Side-chain changes in a minibinder against a TetR family regulator

The surface we are looking at belongs to a TetR family transcriptional regulator from Alphaproteobacteria. It is formed by helices and their adjoining loops, with a cluster of acidic side chains beside a small hydrophobic patch. A 71-residue minibinder covered it with its second helix and the preceding loop. All structures here were predicted, and every outcome was computed from them rather than measured.

The target sequence: MARKLTPEEKIVNAALRLAGKRGWADLSLADIAKEAKLGLGELSALYSSKTQILAAYAQRIDAQVLKMADEEGLEDEPVRDRLFDVIMLRFDAMAKDKPALKRITWDLERDPVAALALMPSTLQSMGWMLEAAGIDSSGWRGLIRVRGMALFWARILKVWFDDDEDQARTMAALDKRLRQGEEWFARAQDFMSKRPRPATRRGKPGNDDAKDAA

The starting binder: QFDDSGDGLSPRALAFFRPLFLFNFYDNSDGEDEAGYTREQRMQVARQYYLRVFRRFYRRNPFFRAFFGDD

Structure prediction before any mutation:
């Protein structure tokens, strides 16, 4: 039913159009509101910064990837292949916006404050990529996975911006990084499984050995 | 198939047809890329990806299931 664009969608689309034409650093919220054919007051009710507008774009892409991954039925594939495929789905979802995203990323690399401000959104997107691949992104293990994904994402994204339409170089870089990450993850998991568990049974031991019976 | 324009290919459709582009882009002069992969290694990775994509489309396409599926 939502065939009609919401104000939120109009703002994000306008921001990407302008970024593709004029770059990101010099765009104001007023420029974006005008391009979206909305008042600045209307924009301010929805977004308080250009960073929030980029975060909204990332959330749109996250939703598309989750939908496509569900529709594809990735659950029959091995986990590494699922994650590879999910990341490629994300690039497919971003493909029409590639010129604008390249300009935005170029400007963000020269603005550490803005780049840092976008980090929570990047981490959230990486969490959704893991979830789309069937990998739990919660808890302390998820924190490690999400951050590892963010590091790999930054490198693969730069390859993607300069890759041809066949995306072969992107796939090679992704394959290499996932193999490296799989090794790291396997080693980290082995280390964790060998650590002694803390004696936190203040609620159990005390004796509950009882349930133990066996 | 097509997203909102009706004239453009959806991201999913682009992925489905991308193998055809790989067969049309042959280059024997390429050395290793930034990942340290030769062109042949890159093509192998891409072929494995597209085979998975094709198998998933085959599995979900009623036409293919009617002719080749096991229901």
């Amino acid at each position: 039913m939502a065939r009609k664009l919401t104000p939120e969608e109009k703002i994000v689309n306008a921001a990407l159009r302008l970024a593709g034409k004029r770059g990101w650093a010099d765009l104001s919220l007023a420029d974006i509101a005008k391009e979206a054919k909305l008042g600045l007051g209307e924009l301010s009710a929805l977004y308080s910064s250009k960073t929030q507008i980029l975060a909204a774009y990332a959330q749109r892409i996250d939703a598309q990837v989750l939908k496509m991954a569900d529709e594809e039925g990735l659950e029959d594939e091995p986990v590494r292949d699922r994650l590879f495929d999910v990341i490629m789905l994300r690039f497919d979802a971003m493909a029409k916006d590639k010129p604008a995203l390249k300009r935005i990323t170029w400007d963000l690399e020269r603005d550490p404050v803005a780049a840092l401000a976008l980090m929570p959104s990047t981490l959230q997107s990486m969490g959704w990529m893991l979830e789309a691949a069937g990998i739990d992104s919660s808890g302390w293990r998820g924190l490690i996975r999400v951050r590892g994904m963010a590091l790999f994402w930054a490198r693969i994204l730069k390859v993607w911006f300069d890759d041809d339409e066949d995306q072969a170089r992107t796939m090679a870089a992704l394959d290499k990084r996932l193999r490296q990450g799989e090794e790291w993850f396997a080693r980290a998991q082995d280390f964790m499984s060998k650590r002694p568990r803390p004696a936190t049974r203040r609620g159990k031991p005390g004796n509950d050995d009882a349930k133990d019976a066996a | 198939q097509f997203d909102d324009s009706g004239d453009g290919l959806s991201p999913r459709a682009l992925a489905f047809f991308r193998p055809l582009f790989l067969f049309n882009f042959y280059d024997n002069s390429d050395g290793e890329d930034e990942a340290g992969y030769t062109r042949e290694q890159r093509m192998q990775v891409a072929r494995q990806y597209y085979l998975r994509v094709f198998r998933r489309f085959y599995r979900r396409n009623p036409f293919f299931r009617a002719f080749f599926g096991d229901d």

Each mutant was made from the best design so far and compared with it, and every change was in the binder.

We begin with threonine in place of Arg18, asparagine in place of Phe25 and lysine in place of Tyr37. Only Tyr37, in the loop, had steady contacts, lying against target Ala172, Asp175 and Lys176 and hydrogen-bonding to Asp175. The mutant was disfavored by the calculation and could not be placed reliably on the target. Losing the tyrosine was a plausible cause, though it was not tested alone.

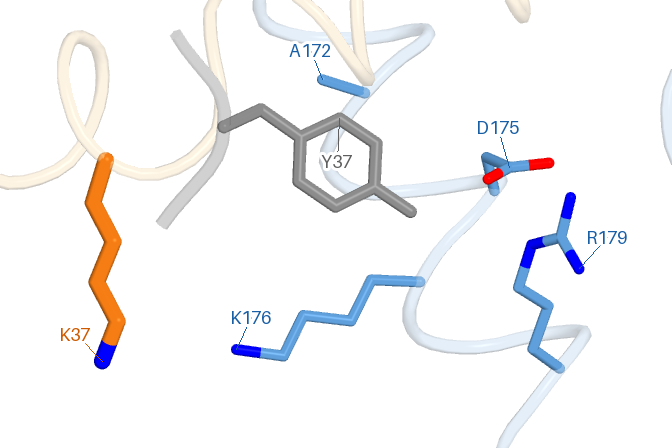
Lysine in place of Tyr37, laid onto the earlier pose, with the old side chain gray, the new one orange, and target Ala172, Asp175, Lys176 and Arg179 blue. The close-ups each come from a single predicted structure, whose polar contacts are dashed; the discussion ignores those that don't recur across predictions.

Next came tryptophan in place of Tyr50, histidine in place of Arg52 and phenylalanine in place of Arg60, all on the second helix. Tyr50 had touched target Met171, Arg52 had formed salt bridges with target Asp81 and Asp85, and Arg60 had met target Glu71 and Glu72. The result was a large predicted loss, with no dependable binding position. Removing positive charges opposite an acidic surface probably contributed.

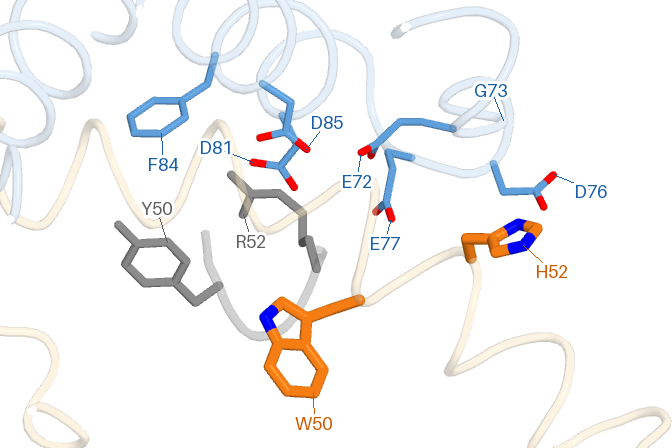
Histidine in place of Arg52 and tryptophan in place of Tyr50, laid onto the earlier pose near target Glu77, Asp81, Phe84 and Asp85.

Glycine in place of Arg42 removed a second-helix side chain that had rested on target Ala168, Arg169 and Ala172. This was predicted to weaken binding, and the binder's placement became uncertain. Glycine offers little packing surface and may also have loosened the helix.

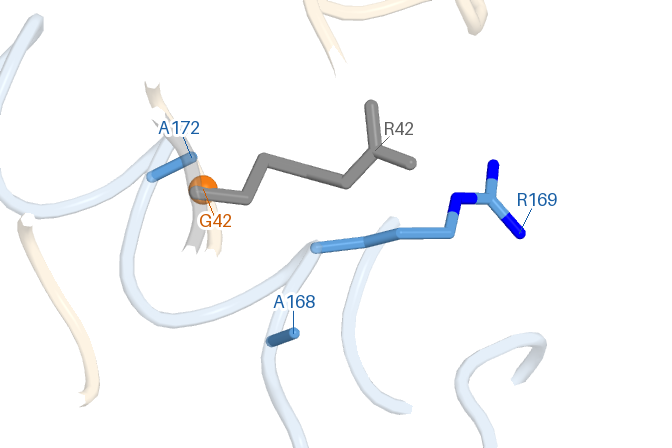
Glycine in place of Arg42, with target Ala168, Arg169 and Ala172.

Another mutant combined arginine in place of Pro11, histidine in place of Val45 and histidine in place of Arg52. Pro11 had no steady partner, Val45 had sat against target Phe84, Met171 and Asp175, and Arg52 had held its salt bridges. By the model, this mutant was far less likely to bind, and no convincing complex emerged. Histidine, mostly uncharged at neutral pH, was probably a poor substitute for arginine, although crowding at position 45 could also have mattered.

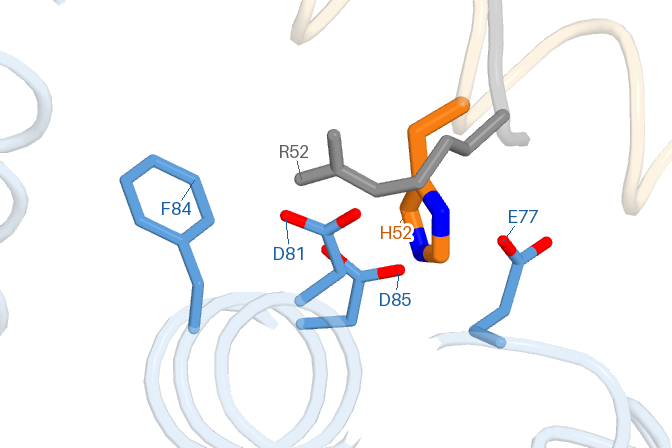
Histidine in place of Arg52, laid onto the earlier pose near target Glu77, Asp81, Phe84 and Asp85.

Tryptophan in place of Arg42 put a broad ring where arginine had lain along target Ala168, Arg169 and Ala172. The calculation disfavored it and left the pose unresolved. Bulk alone apparently could not replace arginine.

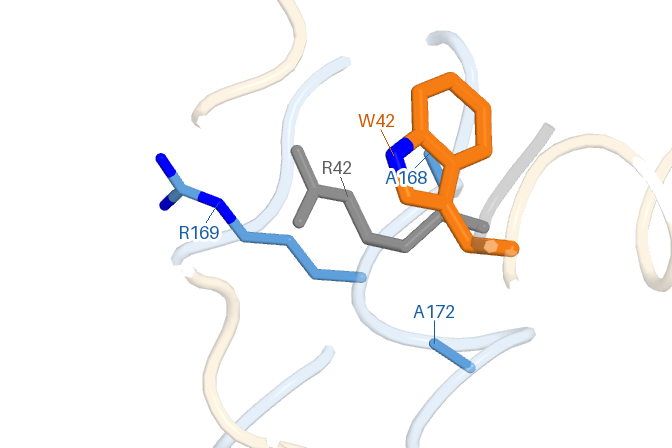
Tryptophan in place of Arg42, with target Ala168, Arg169 and Ala172.

Aspartate in place of Arg42 reversed the charge facing those same residues, including target Arg169. It was predicted to diminish binding, again without a reliable pose. Together, the three replacements suggested that this site suited arginine's length and flexibility, and perhaps its charge.

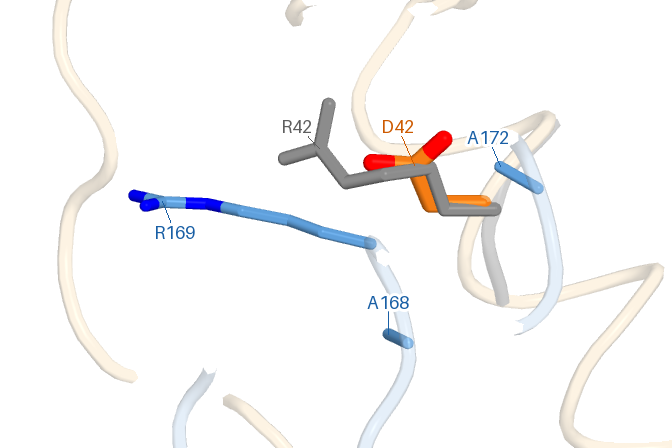
Aspartate in place of Arg42, with target Ala168, Arg169 and Ala172.

Now consider serine in place of Pro11, serine in place of Ala35 and aspartate in place of Tyr50. Pro11 had no lasting contact, loop residue Ala35 had touched target Ala172 and made a backbone hydrogen bond to Lys176, and Tyr50 had leaned on target Met171. Predicted binding was about the same, so the starting design stayed. Ser35 preserved alanine's contacts while Asp50 made no steady ones, suggesting that the ring at position 50 was dispensable.

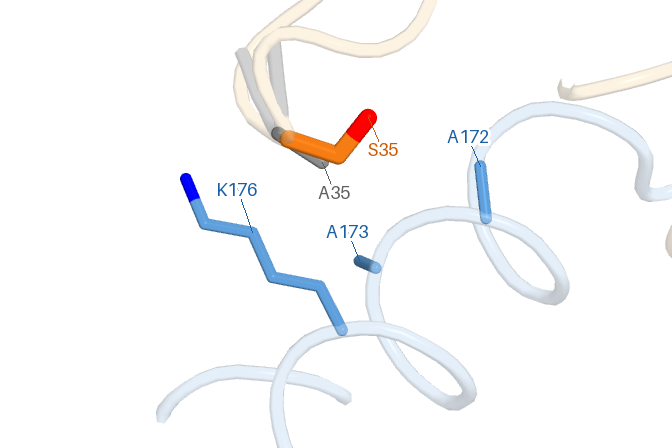
Serine in place of Ala35, with target Ala172, Ala173 and Lys176.

Lysine in place of Tyr26 altered a loop residue that had no steady hold on the target. This was a predicted gain, and the mutant became the best design so far. The binder shifted, and Lys26 grazed target Asp164 and Asp166. Attraction to those acids may have helped, though the direct contact was slight.

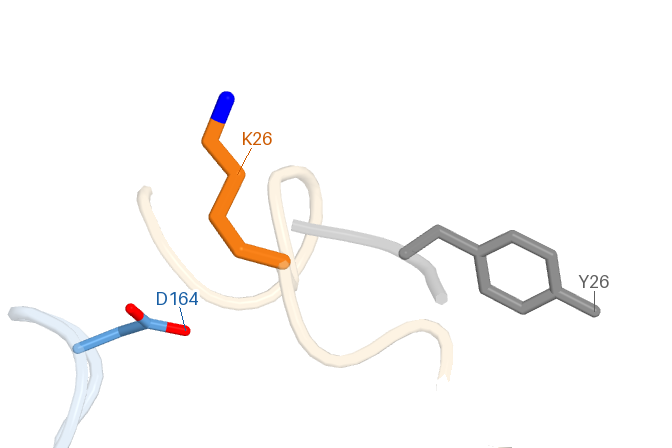
Lysine in place of Tyr26 near target Asp164, with the old binder laid onto the new pose.

With Lys26 retained, histidine in place of Tyr50 shrank the ring that had rested on target Met171. The prediction hardly moved, and the change was not kept. His50 only brushed Met171, and binder Ala46 lost its contact there, again implying that this portion of the packing mattered little.

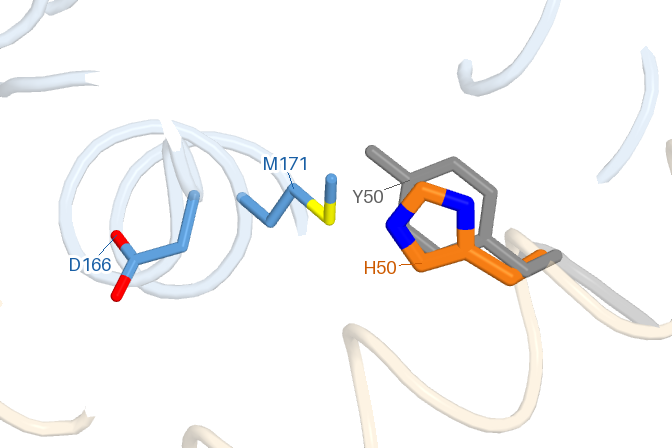
Histidine in place of Tyr50, with target Asp166 and Met171.

Lysine in place of Arg52 kept the positive charge of a residue that had touched target Glu77 and paired with Asp81 and Asp85. It was strongly disfavored by the calculation, which found no trustworthy pose. Charge alone seemed insufficient, perhaps because arginine's broad guanidinium group can span neighboring carboxylates more readily than lysine's single amino group.

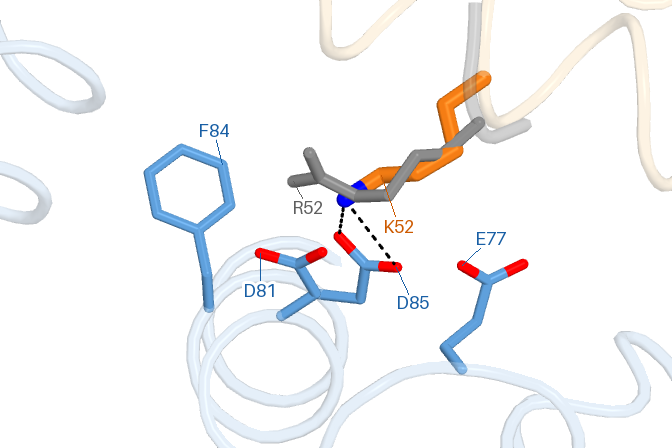
Lysine in place of Arg52, with target Glu77, Asp81, Phe84 and Asp85.

Tyrosine in place of Phe2 added a hydroxyl near the binder's amino terminus, where there had been no steady target contact. Predicted binding stayed level, and Phe2 remained. Tyr2 also stayed off the interface, and adjustments elsewhere, including a salt bridge from binder Arg55 to target Glu77, brought no net benefit.

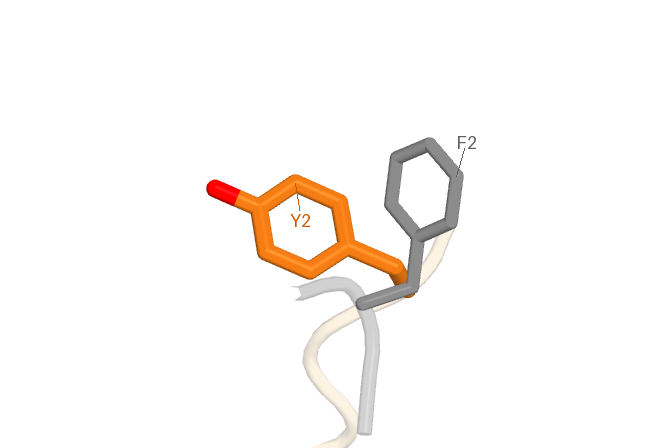
Tyrosine in place of Phe2, with no target residue close enough to draw.

Alanine in place of Phe63 trimmed a third-helix residue that likewise had no regular partner on the target. It was predicted to boost binding and was carried forward. Ala63 made no steady contact either, while binder Arg60 gained packing against target Glu72 and binder Arg42 lost it against target Ala168. These contacts did not clearly explain the gain.

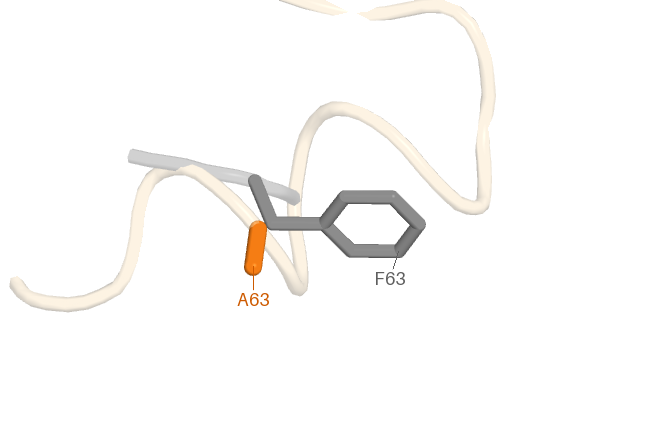
Alanine in place of Phe63, with no target residue close enough to draw.

Back in the loop came glycine in place of Asp27, which had touched target Ala168 and made a backbone hydrogen bond to Asp166. The calculation was indifferent, so Asp27 stayed. Gly27 only skimmed Asp166, but binder Asn28 picked up contacts with target Asp164 and Arg169, which may have compensated.

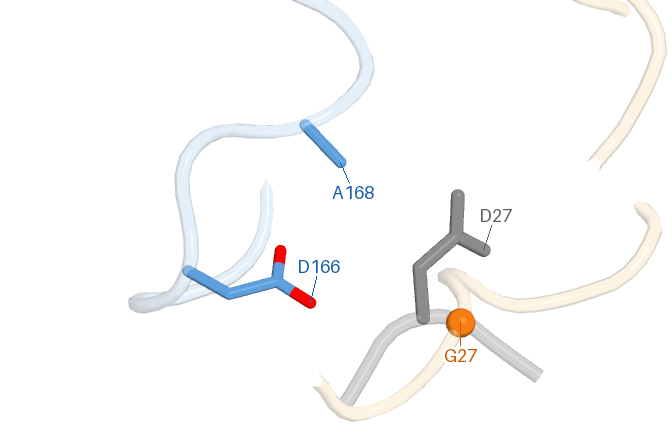
Glycine in place of Asp27, with target Asp166 and Ala168.

The same loop then received valine in place of Phe25, isoleucine in place of Lys26 and phenylalanine in place of Asp33. Phe25 had lain against target Ala168, Lys26 had made a backbone hydrogen bond to target Asp166, and Asp33 had lightly touched target Arg169 and Ala172. This mutant was a predicted loss and was set aside. Val25 now met Asp166, Ile26 lacked the hydrogen bond, Phe33 found no partner, and binder Ala35 and Ala46 lost packing. Trading charged residues for hydrophobic ones may have suited this polar edge poorly, but no single change could be blamed.

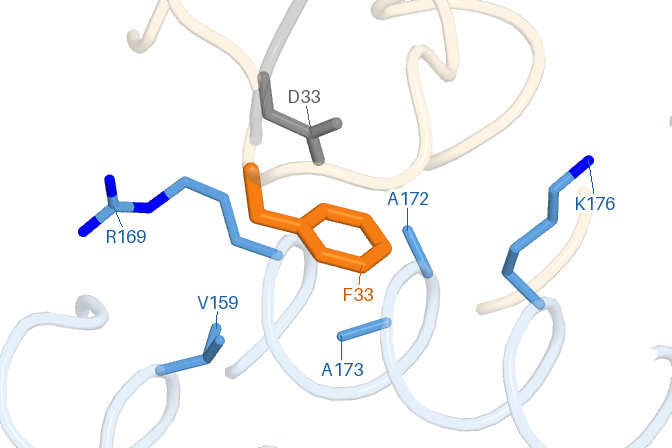
Phenylalanine in place of Asp33, with target Val159, Arg169, Ala172, Ala173 and Lys176.

Serine in place of Ala35 was then tried alone, where alanine had nestled against target Ala172 and Lys176. Modelled binding was essentially unchanged, and alanine was retained. Serine kept the Ala172 contact and the backbone hydrogen bond to Lys176, so either small residue appeared to fit.

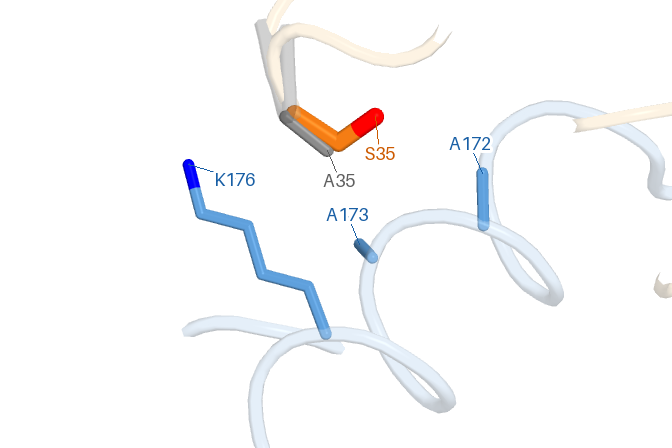
Serine in place of Ala35, with target Ala172, Ala173 and Lys176.

Another combination brought arginine in place of Phe23 on the first helix, with tyrosine in place of Arg47 and histidine in place of Tyr50 on the second. Only Tyr50 had a steady contact, with target Met171. The mutant was favored by the calculation and became the best design so far. Arg23 and Tyr47 stayed off the interface, His50 scarcely reached Met171, and binder Arg60 gained a hydrogen bond to the backbone of target Glu72. The benefit may have been indirect and could not be assigned to one change, although His50 alone had earlier been neutral.

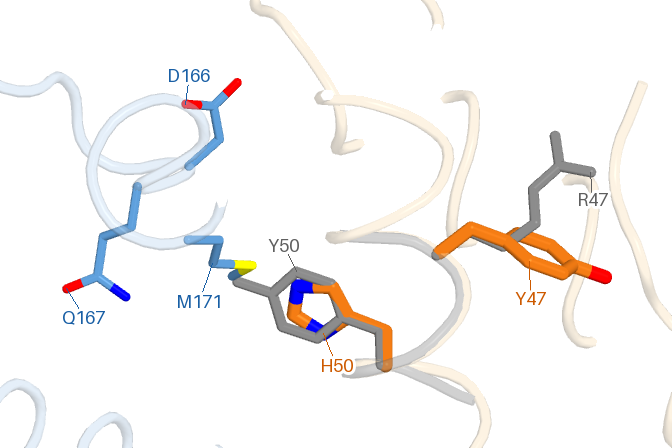
Histidine in place of Tyr50 and tyrosine in place of Arg47, with target Asp166, Gln167 and Met171.

On this background, lysine in place of Arg52 was tried again, the arginine still having touched target Glu77 and bridged Asp81 and Asp85. The change was predicted to weaken binding greatly and was dropped. Lysine kept the salt bridge to Asp85 but lost Asp81, and binder Arg60 lost its new hydrogen bond. That supported the idea that position 52 needed to engage both aspartates.

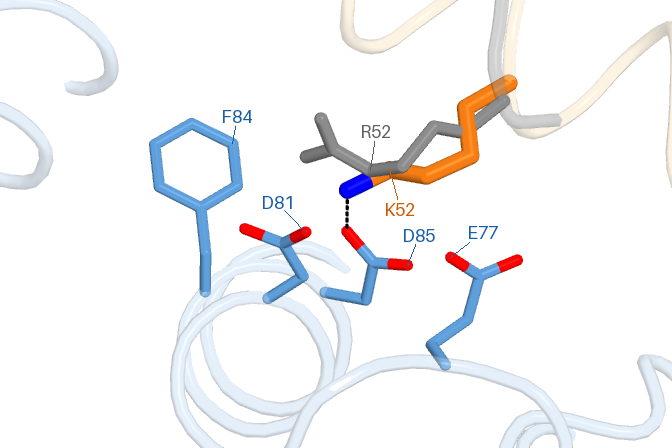
Lysine in place of Arg52, with target Glu77, Asp81, Phe84 and Asp85.

The best design overall therefore carried Arg23, Lys26, Tyr47, His50 and Ala63. By the model, it was far more likely to bind than the start, and its interface was predicted with confidence.

Its sequence: QFDDSGDGLSPRALAFFRPLFLRNFKDNSDGEDEAGYTREQRMQVAYQYHLRVFRRFYRRNPAFRAFFGDD

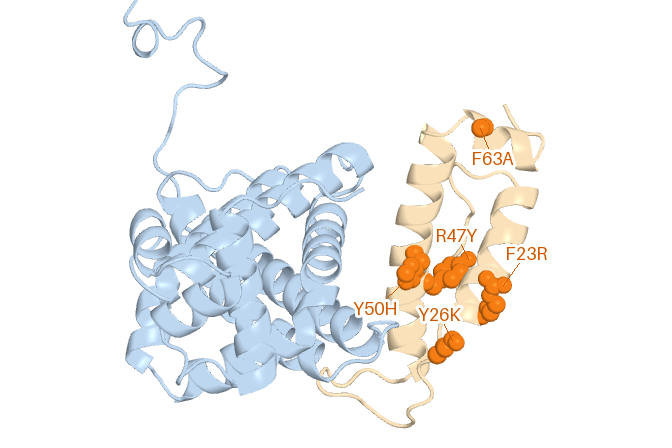
The whole final complex, with the target pale blue, the binder pale orange and the side chains that differ from the start as orange spheres.

So what did this target want? The predictions favored a helix presenting arginines to the acidic cluster, most clearly binder Arg52 between target Asp81 and Asp85. Binder Arg56, Arg59 and Arg60 extended that network to target Glu72, Asp76 and Glu77, while binder Val45 and Tyr49 supplied hydrophobic packing over target Phe84, Met88 and Met171, although none of these five was changed alone. Further along the binder, the predictions favored a long arginine at 42, a loop retaining Tyr37 and a small residue at 35, and lysine at 26 near target Asp166. Position 50 was tolerant, and alanine was preferred to phenylalanine at 63, off the interface. By the same predictions, the things to avoid were a tiny, bulky aromatic or acidic residue at 42, several hydrophobic replacements at once in the loop, and above all the loss of Arg52, even to lysine.